Engineer: The target is VapC, a bacterial ribonuclease, and the site is a largely helical surface with exposed hydrophobic side chains.

Target sequence: MRLWILDTDTLSLFLHGEPNVCQRVSRVVPDELAVAIITVEEVLTGWYAEVRRARRDEQLVRAYAALQQAVEFFRFVRILPFNQDAVRRYHELRRQHRRVGTNDLRIAAIAMEHLGIVVTRNEGDFGVVEGLVTEDWSTLSE

Starting minibinder: MSRAAVFRAILIVQEFVNRKRKKGKKKLTEEDKEEAYELLGDIIEEEGDDESLLIIVDFLFNILN

In silico complex, binder last:
């Protein structure tokens, strides 16, 4: 069974309606699509930062509403865990790829443990990881 | 609510917003949100879970607006 793991950037493209990504999502069996928990962390961290930046009551209310909506939305998405097998593989990858960001390597580790395909526009970071399969859904227009 | 219904709902709302933007609307209103939600009527009947669809519409309008 194939598994596509959207990185944070690709998830954002999907949610913002990027046509190529949306077309691919519409053709995929829903249970074959997932995100890593790292992507959930990155999205929620973004809204938490907005809470901290708020200076007016209106901004604070909107920031918390956005954070709450993101938390509730992720109930509908398949989320892959960062478990003991993933952390072990992450440490192996980190030793080999010191220039790749820790979050990208954690996503790569999860993907490799699931024999999944990372969907990303960042071939520079993910493409150096030997044995990792990647796809870019933003450029596969039909 | 099934994941298939979730993805259908997202795509329907995105196309609705895209149509509004092609007609020159830059800021979406609460009336627009209600209109988008009405487009999900078939999914509501199939799934019986209107609370989940409200969550999805709210989230997408926060992202897209």
């Amino acid at each position: 069974m194939r598994l596509w793991i959207l990185d944070t950037d690709t998830l954002s493209l999907f949610l913002h309606g990027e046509p190529n990504v949306c077309q691919r999502v519409s053709r995929v069996v829903p249970d074959e699509l997932a995100v890593a928990i790292i992507t959930v962390e990155e999205v929620l961290t973004g809204w938490y930062a907005e809470v901290r930046r708020a200076r007016r009551d209106e901004q604070l209310v909107r920031a918390y509403a956005a954070l709450q909506q993101a938390v509730e939305f992720f109930r509908f998405v398949r989320i892959l865990p960062f478990n003991q097998d993933a952390v072990r593989r992450y440490h192996e990858l980190r030793r080999q790829h010191r220039r790749v960001g820790t979050n990208d390597l954690r996503i790569a580790a999860i993907a490799m443990e699931h024999l999944g395909i990372v969907v990303t526009r960042n071939e520079g970071d993910f493409g150096v990881v030997e044995g990792l399969v990647t796809e870019d859904w933003s450029t596969l227009s039909e | 609510m099934s994941r298939a219904a979730v993805f259908r709902a997202i795509l329907i709302v995105q196309e609705f917003v895209n149509r509004k933007r092609k007609k020159g609307k830059k800021k979406l209103t609460e009336e627009d949100k209600e209109e988008a939600y009405e487009l999900l009527g078939d999914i509501i009947e199939e799934e019986g879970d209107d609370e989940s669809l409200l969550i999805i519409v709210d989230f997408l309008f926060n992202i897209l607006n």

How do they meet?

Analyst: Through the binder's first and third helices. Structures and binding changes alike are a model's predictions, not measurements.

Engineer: Each step alters the parent, the best binder so far. What about Arg3 to Trp, Gln14 to Tyr and Asp58 to Tyr?

Analyst: They are predicted to diminish binding sharply, leaving no reliable pose. In the parent, Arg3 forms a salt bridge with target Asp31, and Gln14 hydrogen-bonds to the backbone of target Phe14 and Leu15. Aromatic rings may suit neither role.

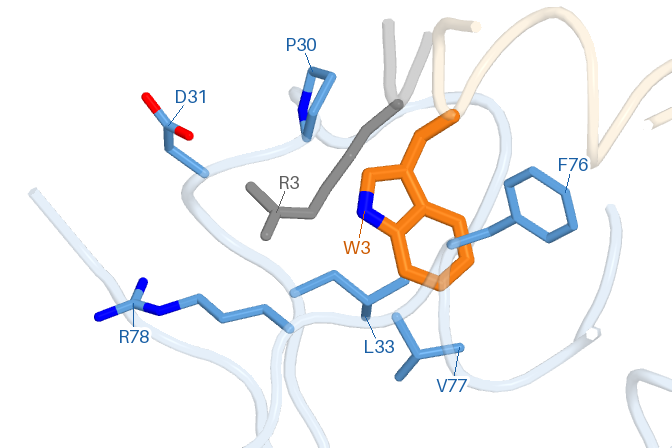
Arg3 to Trp near Asp31 and Arg78, with old side chains gray, new ones orange and target residues blue. In every panel, a dashed line is a polar contact in that particular model; a bond that most other predictions lack is treated as absent in the text.

Engineer: And Ala4 to Ser, Ile10 to Thr and Ile63 to Pro?

Analyst: This is expected to be a much weaker binder. Ile10 rests on target Phe14 and Phe73, whereas the smaller, polar threonine reaches only Phe14. Pro63 keeps its target neighbors but may strain the third helix.

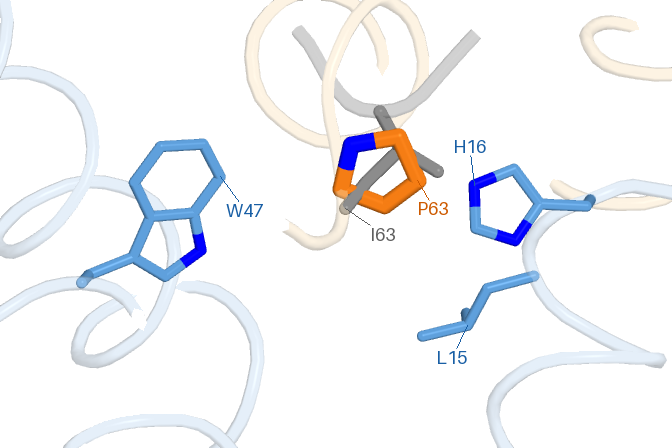
Ile63 to Pro beside target Leu15, His16 and Trp47.

Engineer: What follows from Arg3 to Tyr, Val6 to Leu and Ile10 to Tyr?

Analyst: The combination is computed to be highly unfavorable, with no dependable placement. It removes the charge facing target Asp31 and enlarges two side chains lying against target phenylalanines, possibly crowding them.

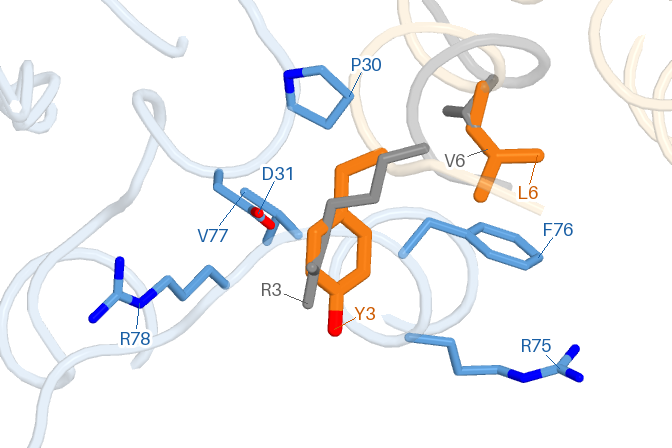
Arg3 to Tyr and Val6 to Leu near target Asp31 and Phe76.

Engineer: How about Ile55 to Met and Ile63 to Met?

Analyst: They are predicted to destabilize the complex greatly. Met55 keeps target Glu72 but loses Phe76, while Met63 trades packing on target His16 for a backbone hydrogen bond. These modest shifts don't explain so large a drop.

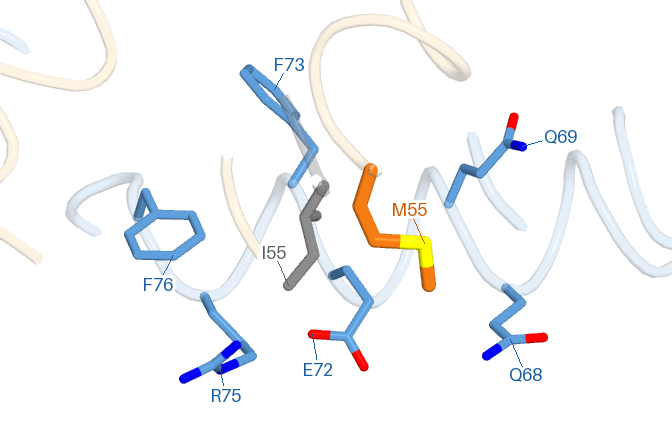
Ile55 to Met beside target Glu72 and Phe76.

Engineer: Ile10 to Val with Gln14 to Lys?

Analyst: A far weaker binder is expected, and its pose is uncertain. Valine offers the target's phenylalanines less surface, and lysine puts a charge where glutamine bonded to the target backbone. Either could matter.

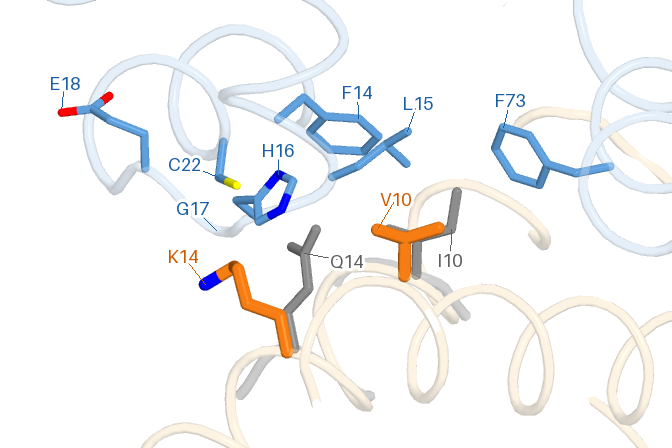
Gln14 to Lys and Ile10 to Val near target Phe14, Leu15 and Phe73.

Engineer: What do Val6 to Ile and Leu64 to Tyr do?

Analyst: They are predicted to diminish binding substantially. Ile6 still meets target Phe76. Tyr64 gains a hydrogen bond to target Leu15's backbone, but binder Gln14 loses its own, so the added bulk may disturb the fit.

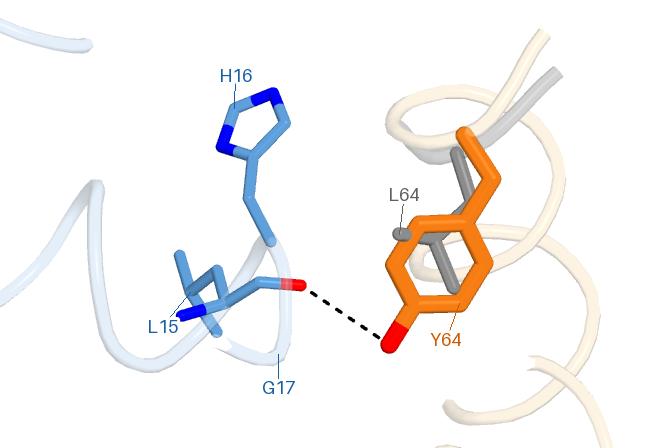
Leu64 to Tyr beside target Leu15 and His16.

Engineer: And Phe7 to Leu with Leu64 to Asn?

Analyst: This pair is predicted to boost binding and becomes the parent. Leu7 covers the same target patch as phenylalanine: Phe14, Val25, Pro30 and Leu33. Asn64 bonds to target Leu15's backbone, as tyrosine did but with less bulk, and binder Gln14 and Asn18 gain bonds to target Gly17. Neither replacement can take sole credit.

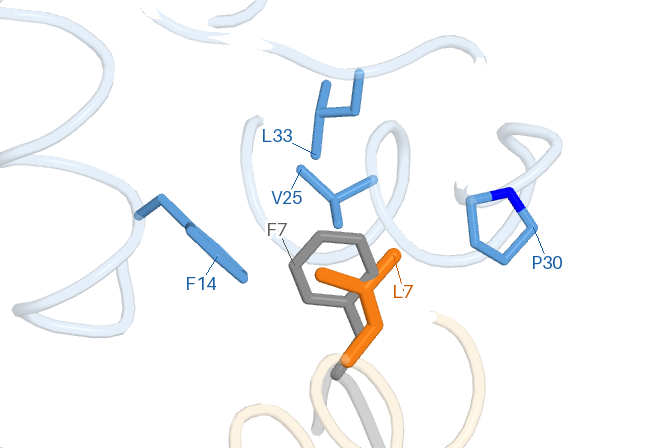
Phe7 to Leu among target Phe14, Val25, Pro30 and Leu33.

Engineer: What about Lys25 to Val, Asn62 to Thr and Ile63 to Val?

Analyst: They are predicted to stabilize the complex, and all carry forward. Asn62 packed only on target Ala66; threonine adds Trp47 and a hydrogen bond to Gln69, plausibly using both its methyl and its hydroxyl. Val63 packs on target His16 as well as Leu15. Binder position 25, in a loop, has no lasting target contact.

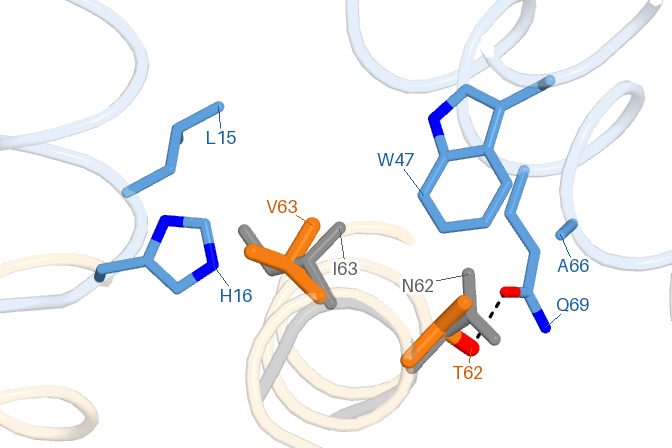
Ile63 to Val and Asn62 to Thr near target His16, Trp47 and Gln69.

Engineer: Leu7 to Arg, Leu11 to Ala and Gln14 to Arg?

Analyst: Together they are computed to be very unfavorable. Arg7 bonds to the target backbone but abandons target Phe14 and Leu33. Ala11 loses leucine's contacts with target Cys22 and Ser26, and Arg14 lacks glutamine's hydrogen bonds. New polar contacts apparently cannot repay these losses.

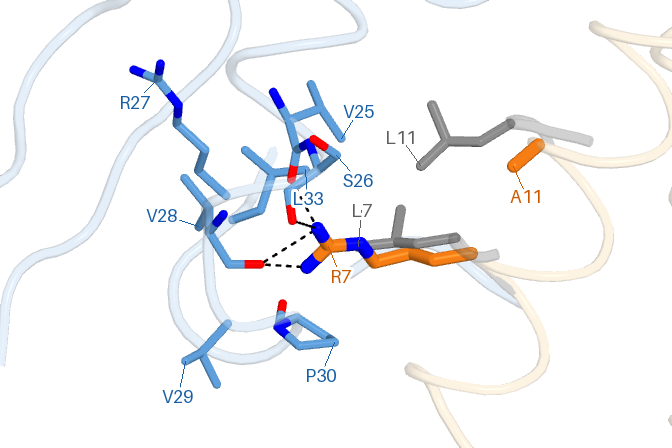
Leu7 to Arg and Leu11 to Ala near target Val25, Ser26 and Pro30.

Engineer: How do Asn18 to Thr and Ile55 to His fare?

Analyst: The result is expected to be a weaker binder. The shorter Thr18 loses the bond to target Gly17's backbone, and His55 only grazes target Glu72 and Phe76, where isoleucine sat snugly.

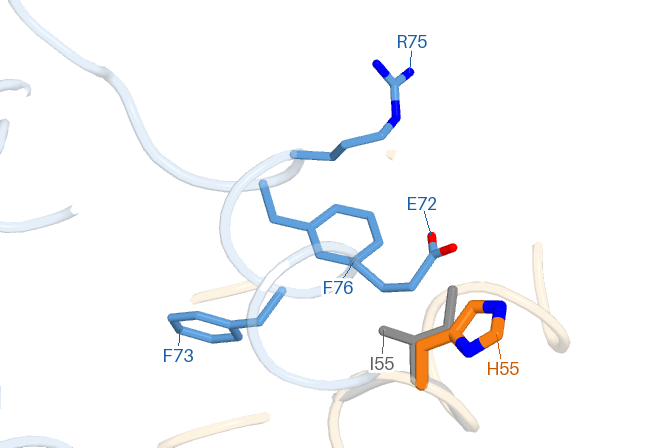
Ile55 to His beside target Glu72 and Phe76.

Engineer: And Ala4 to Asn, Ile55 to Lys and Asp58 to Thr?

Analyst: Predicted binding is essentially unchanged, so the parent stays. Asn4 sits closer against target Pro30, and Thr58 still meets target Gln69. Lys55 loses target Phe76 but keeps Glu72, whose opposite charge may compensate. That Phe76 contact therefore seems dispensable.

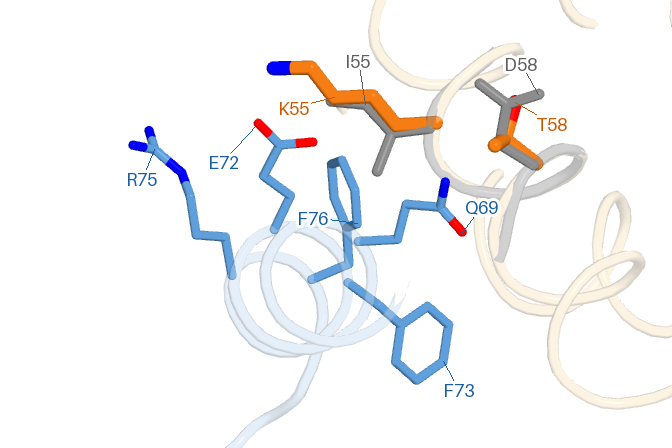
Ile55 to Lys and Asp58 to Thr near target Gln69, Glu72 and Phe76.

Engineer: What of Ala4 to Val, Val6 to Asp and Ile10 to Met?

Analyst: A large destabilization of the complex is predicted. Asp6 sets a charge against target Phe76, probably a poor substitute for valine. Met10 shifts from target Phe14 toward Phe76, and Val4 makes no consistent contact.

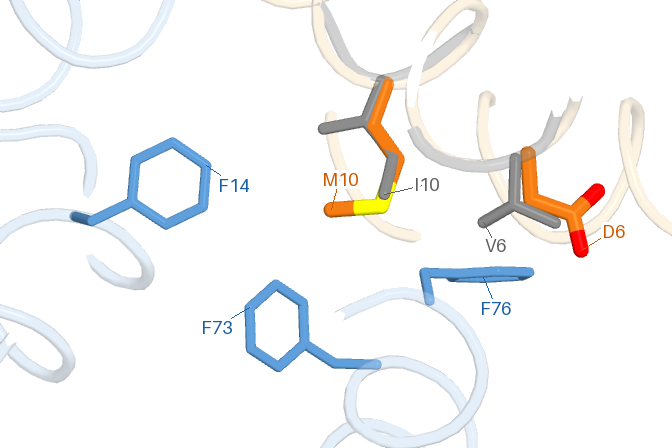
Ile10 to Met and Val6 to Asp near target Phe14, Phe73 and Phe76, with the old binder overlaid on the new pose.

Engineer: Arg3 to Leu, Leu7 to Gln and Phe59 to Val?

Analyst: These are predicted to diminish binding markedly. Leu3 cannot form the salt bridge with target Asp31. Gln7, like arginine, exchanges target Phe14 and Leu33 for backbone bonds. Val59 keeps target Gln69 and Phe73 but lacks the ring's reach to Leu15 and Ala70.

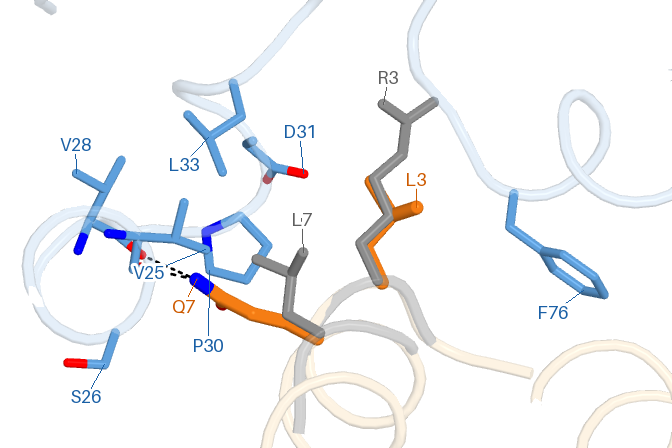
Leu7 to Gln and Arg3 to Leu near target Val25, Pro30 and Asp31.

Engineer: What happens with Gln14 to Leu, Ser52 to Gly and Asp58 to Asn?

Analyst: A stronger binder is expected, and it becomes the parent. Leu14 gives up glutamine's hydrogen bonds and packs on target Phe14, Leu15 and Gly17, perhaps burying nonpolar surface better. Gly52 loses a bond to target Arg75, and Asn58 only brushes target Gln69.

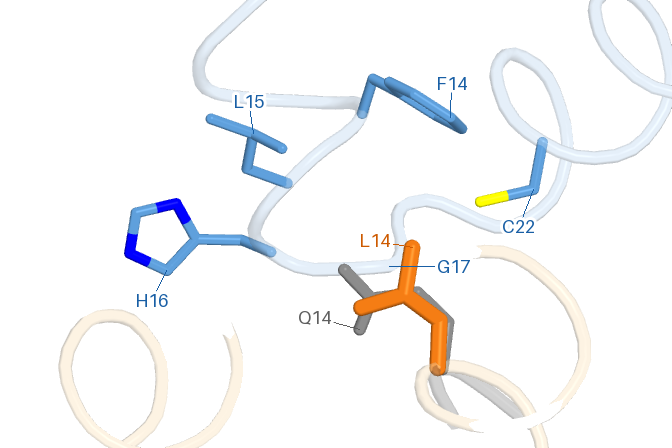
Gln14 to Leu beside target Phe14, Leu15 and Gly17.

Engineer: And Leu14 to Gln, Asn58 to Asp and Thr62 to Leu?

Analyst: That set is computed to be unfavorable. Gln14 recovers its bonds to the target backbone at the expense of leucine's packing. Leu62 still touches target Trp47 and Ala66 but cannot hydrogen-bond to Gln69.

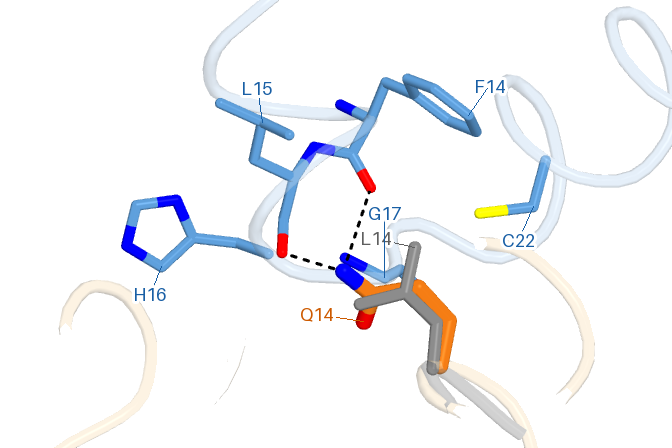
Leu14 to Gln beside target Phe14, Leu15 and Gly17.

Engineer: How about Gly52 to Ser and Asn58 to Asp?

Analyst: They are computed to be about neutral, and the parent stands. Ser52 and Asp58 regain packing on target Phe76 and Gln69, respectively. Since undoing both costs nothing evident, Leu14 probably supplied the gain when the three arrived together.

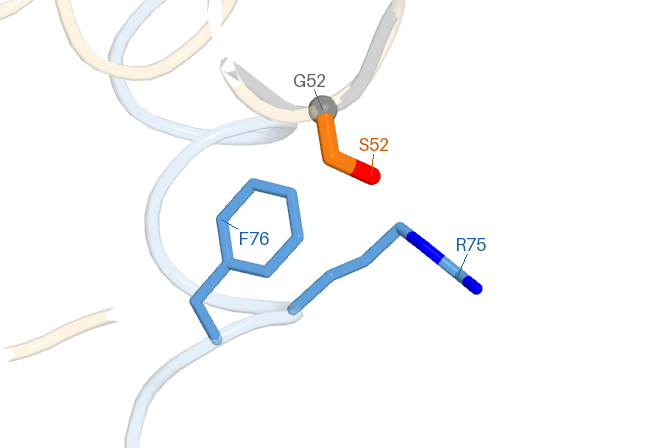
Gly52 to Ser beside target Arg75 and Phe76.

Engineer: Arg3 to Met, Leu14 to Asp and Leu60 to Ala?

Analyst: Binding is predicted to diminish steeply, and no trustworthy pose emerges. The salt-bridging arginine goes, a charge replaces the leucine facing target Phe14, and alanine shortens a side chain that touched target Leu15. Their shares cannot be separated.

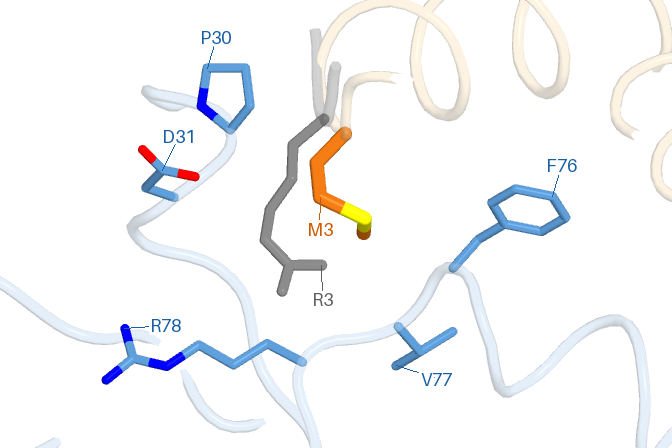
Arg3 to Met near target Asp31 and Arg78, with the variant overlaid on the parent's pose.

Engineer: Which design comes out best?

Analyst: The current parent, carrying Leu7, Leu14, Val25, Gly52, Asn58, Thr62, Val63 and Asn64. It is expected to be a far stronger binder than the start, with a confidently modelled interface.

Final sequence: MSRAAVLRAILIVLEFVNRKRKKGVKKLTEEDKEEAYELLGDIIEEEGDDEGLLIIVNFLFTVNN

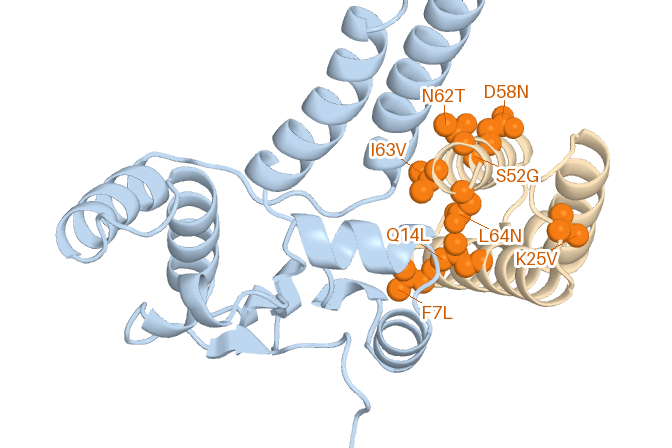
The final complex, with the target pale blue, the binder pale orange and side chains that differ from the start as orange spheres.

Engineer: So what does this target want?

Analyst: The predictions favor medium-sized hydrophobic side chains along the binder's first helix: Val6 on target Phe76, Leu7 on Val25, Pro30 and Leu33, Ile10 on Phe14 and Phe73, Leu11 on Cys22 and Ser26, and Leu14 on Phe14 and Leu15. At the edges, binder Arg3 pairs with target Asp31, and binder Asn18 bonds to target Gly17.

On the third helix, they favor the broad ring of Phe59 between target Leu15 and Phe73, then compact Thr62, Val63 and Asn64, which combine close contact with hydrogen bonds. Binder positions 52 and 58 look tolerant, and 55 can accept lysine.

They disfavor losing Arg3, replacing Ile10, and putting charge at binder positions 6, 7 or 14. Because those replacements came in groups, each warning is an inference.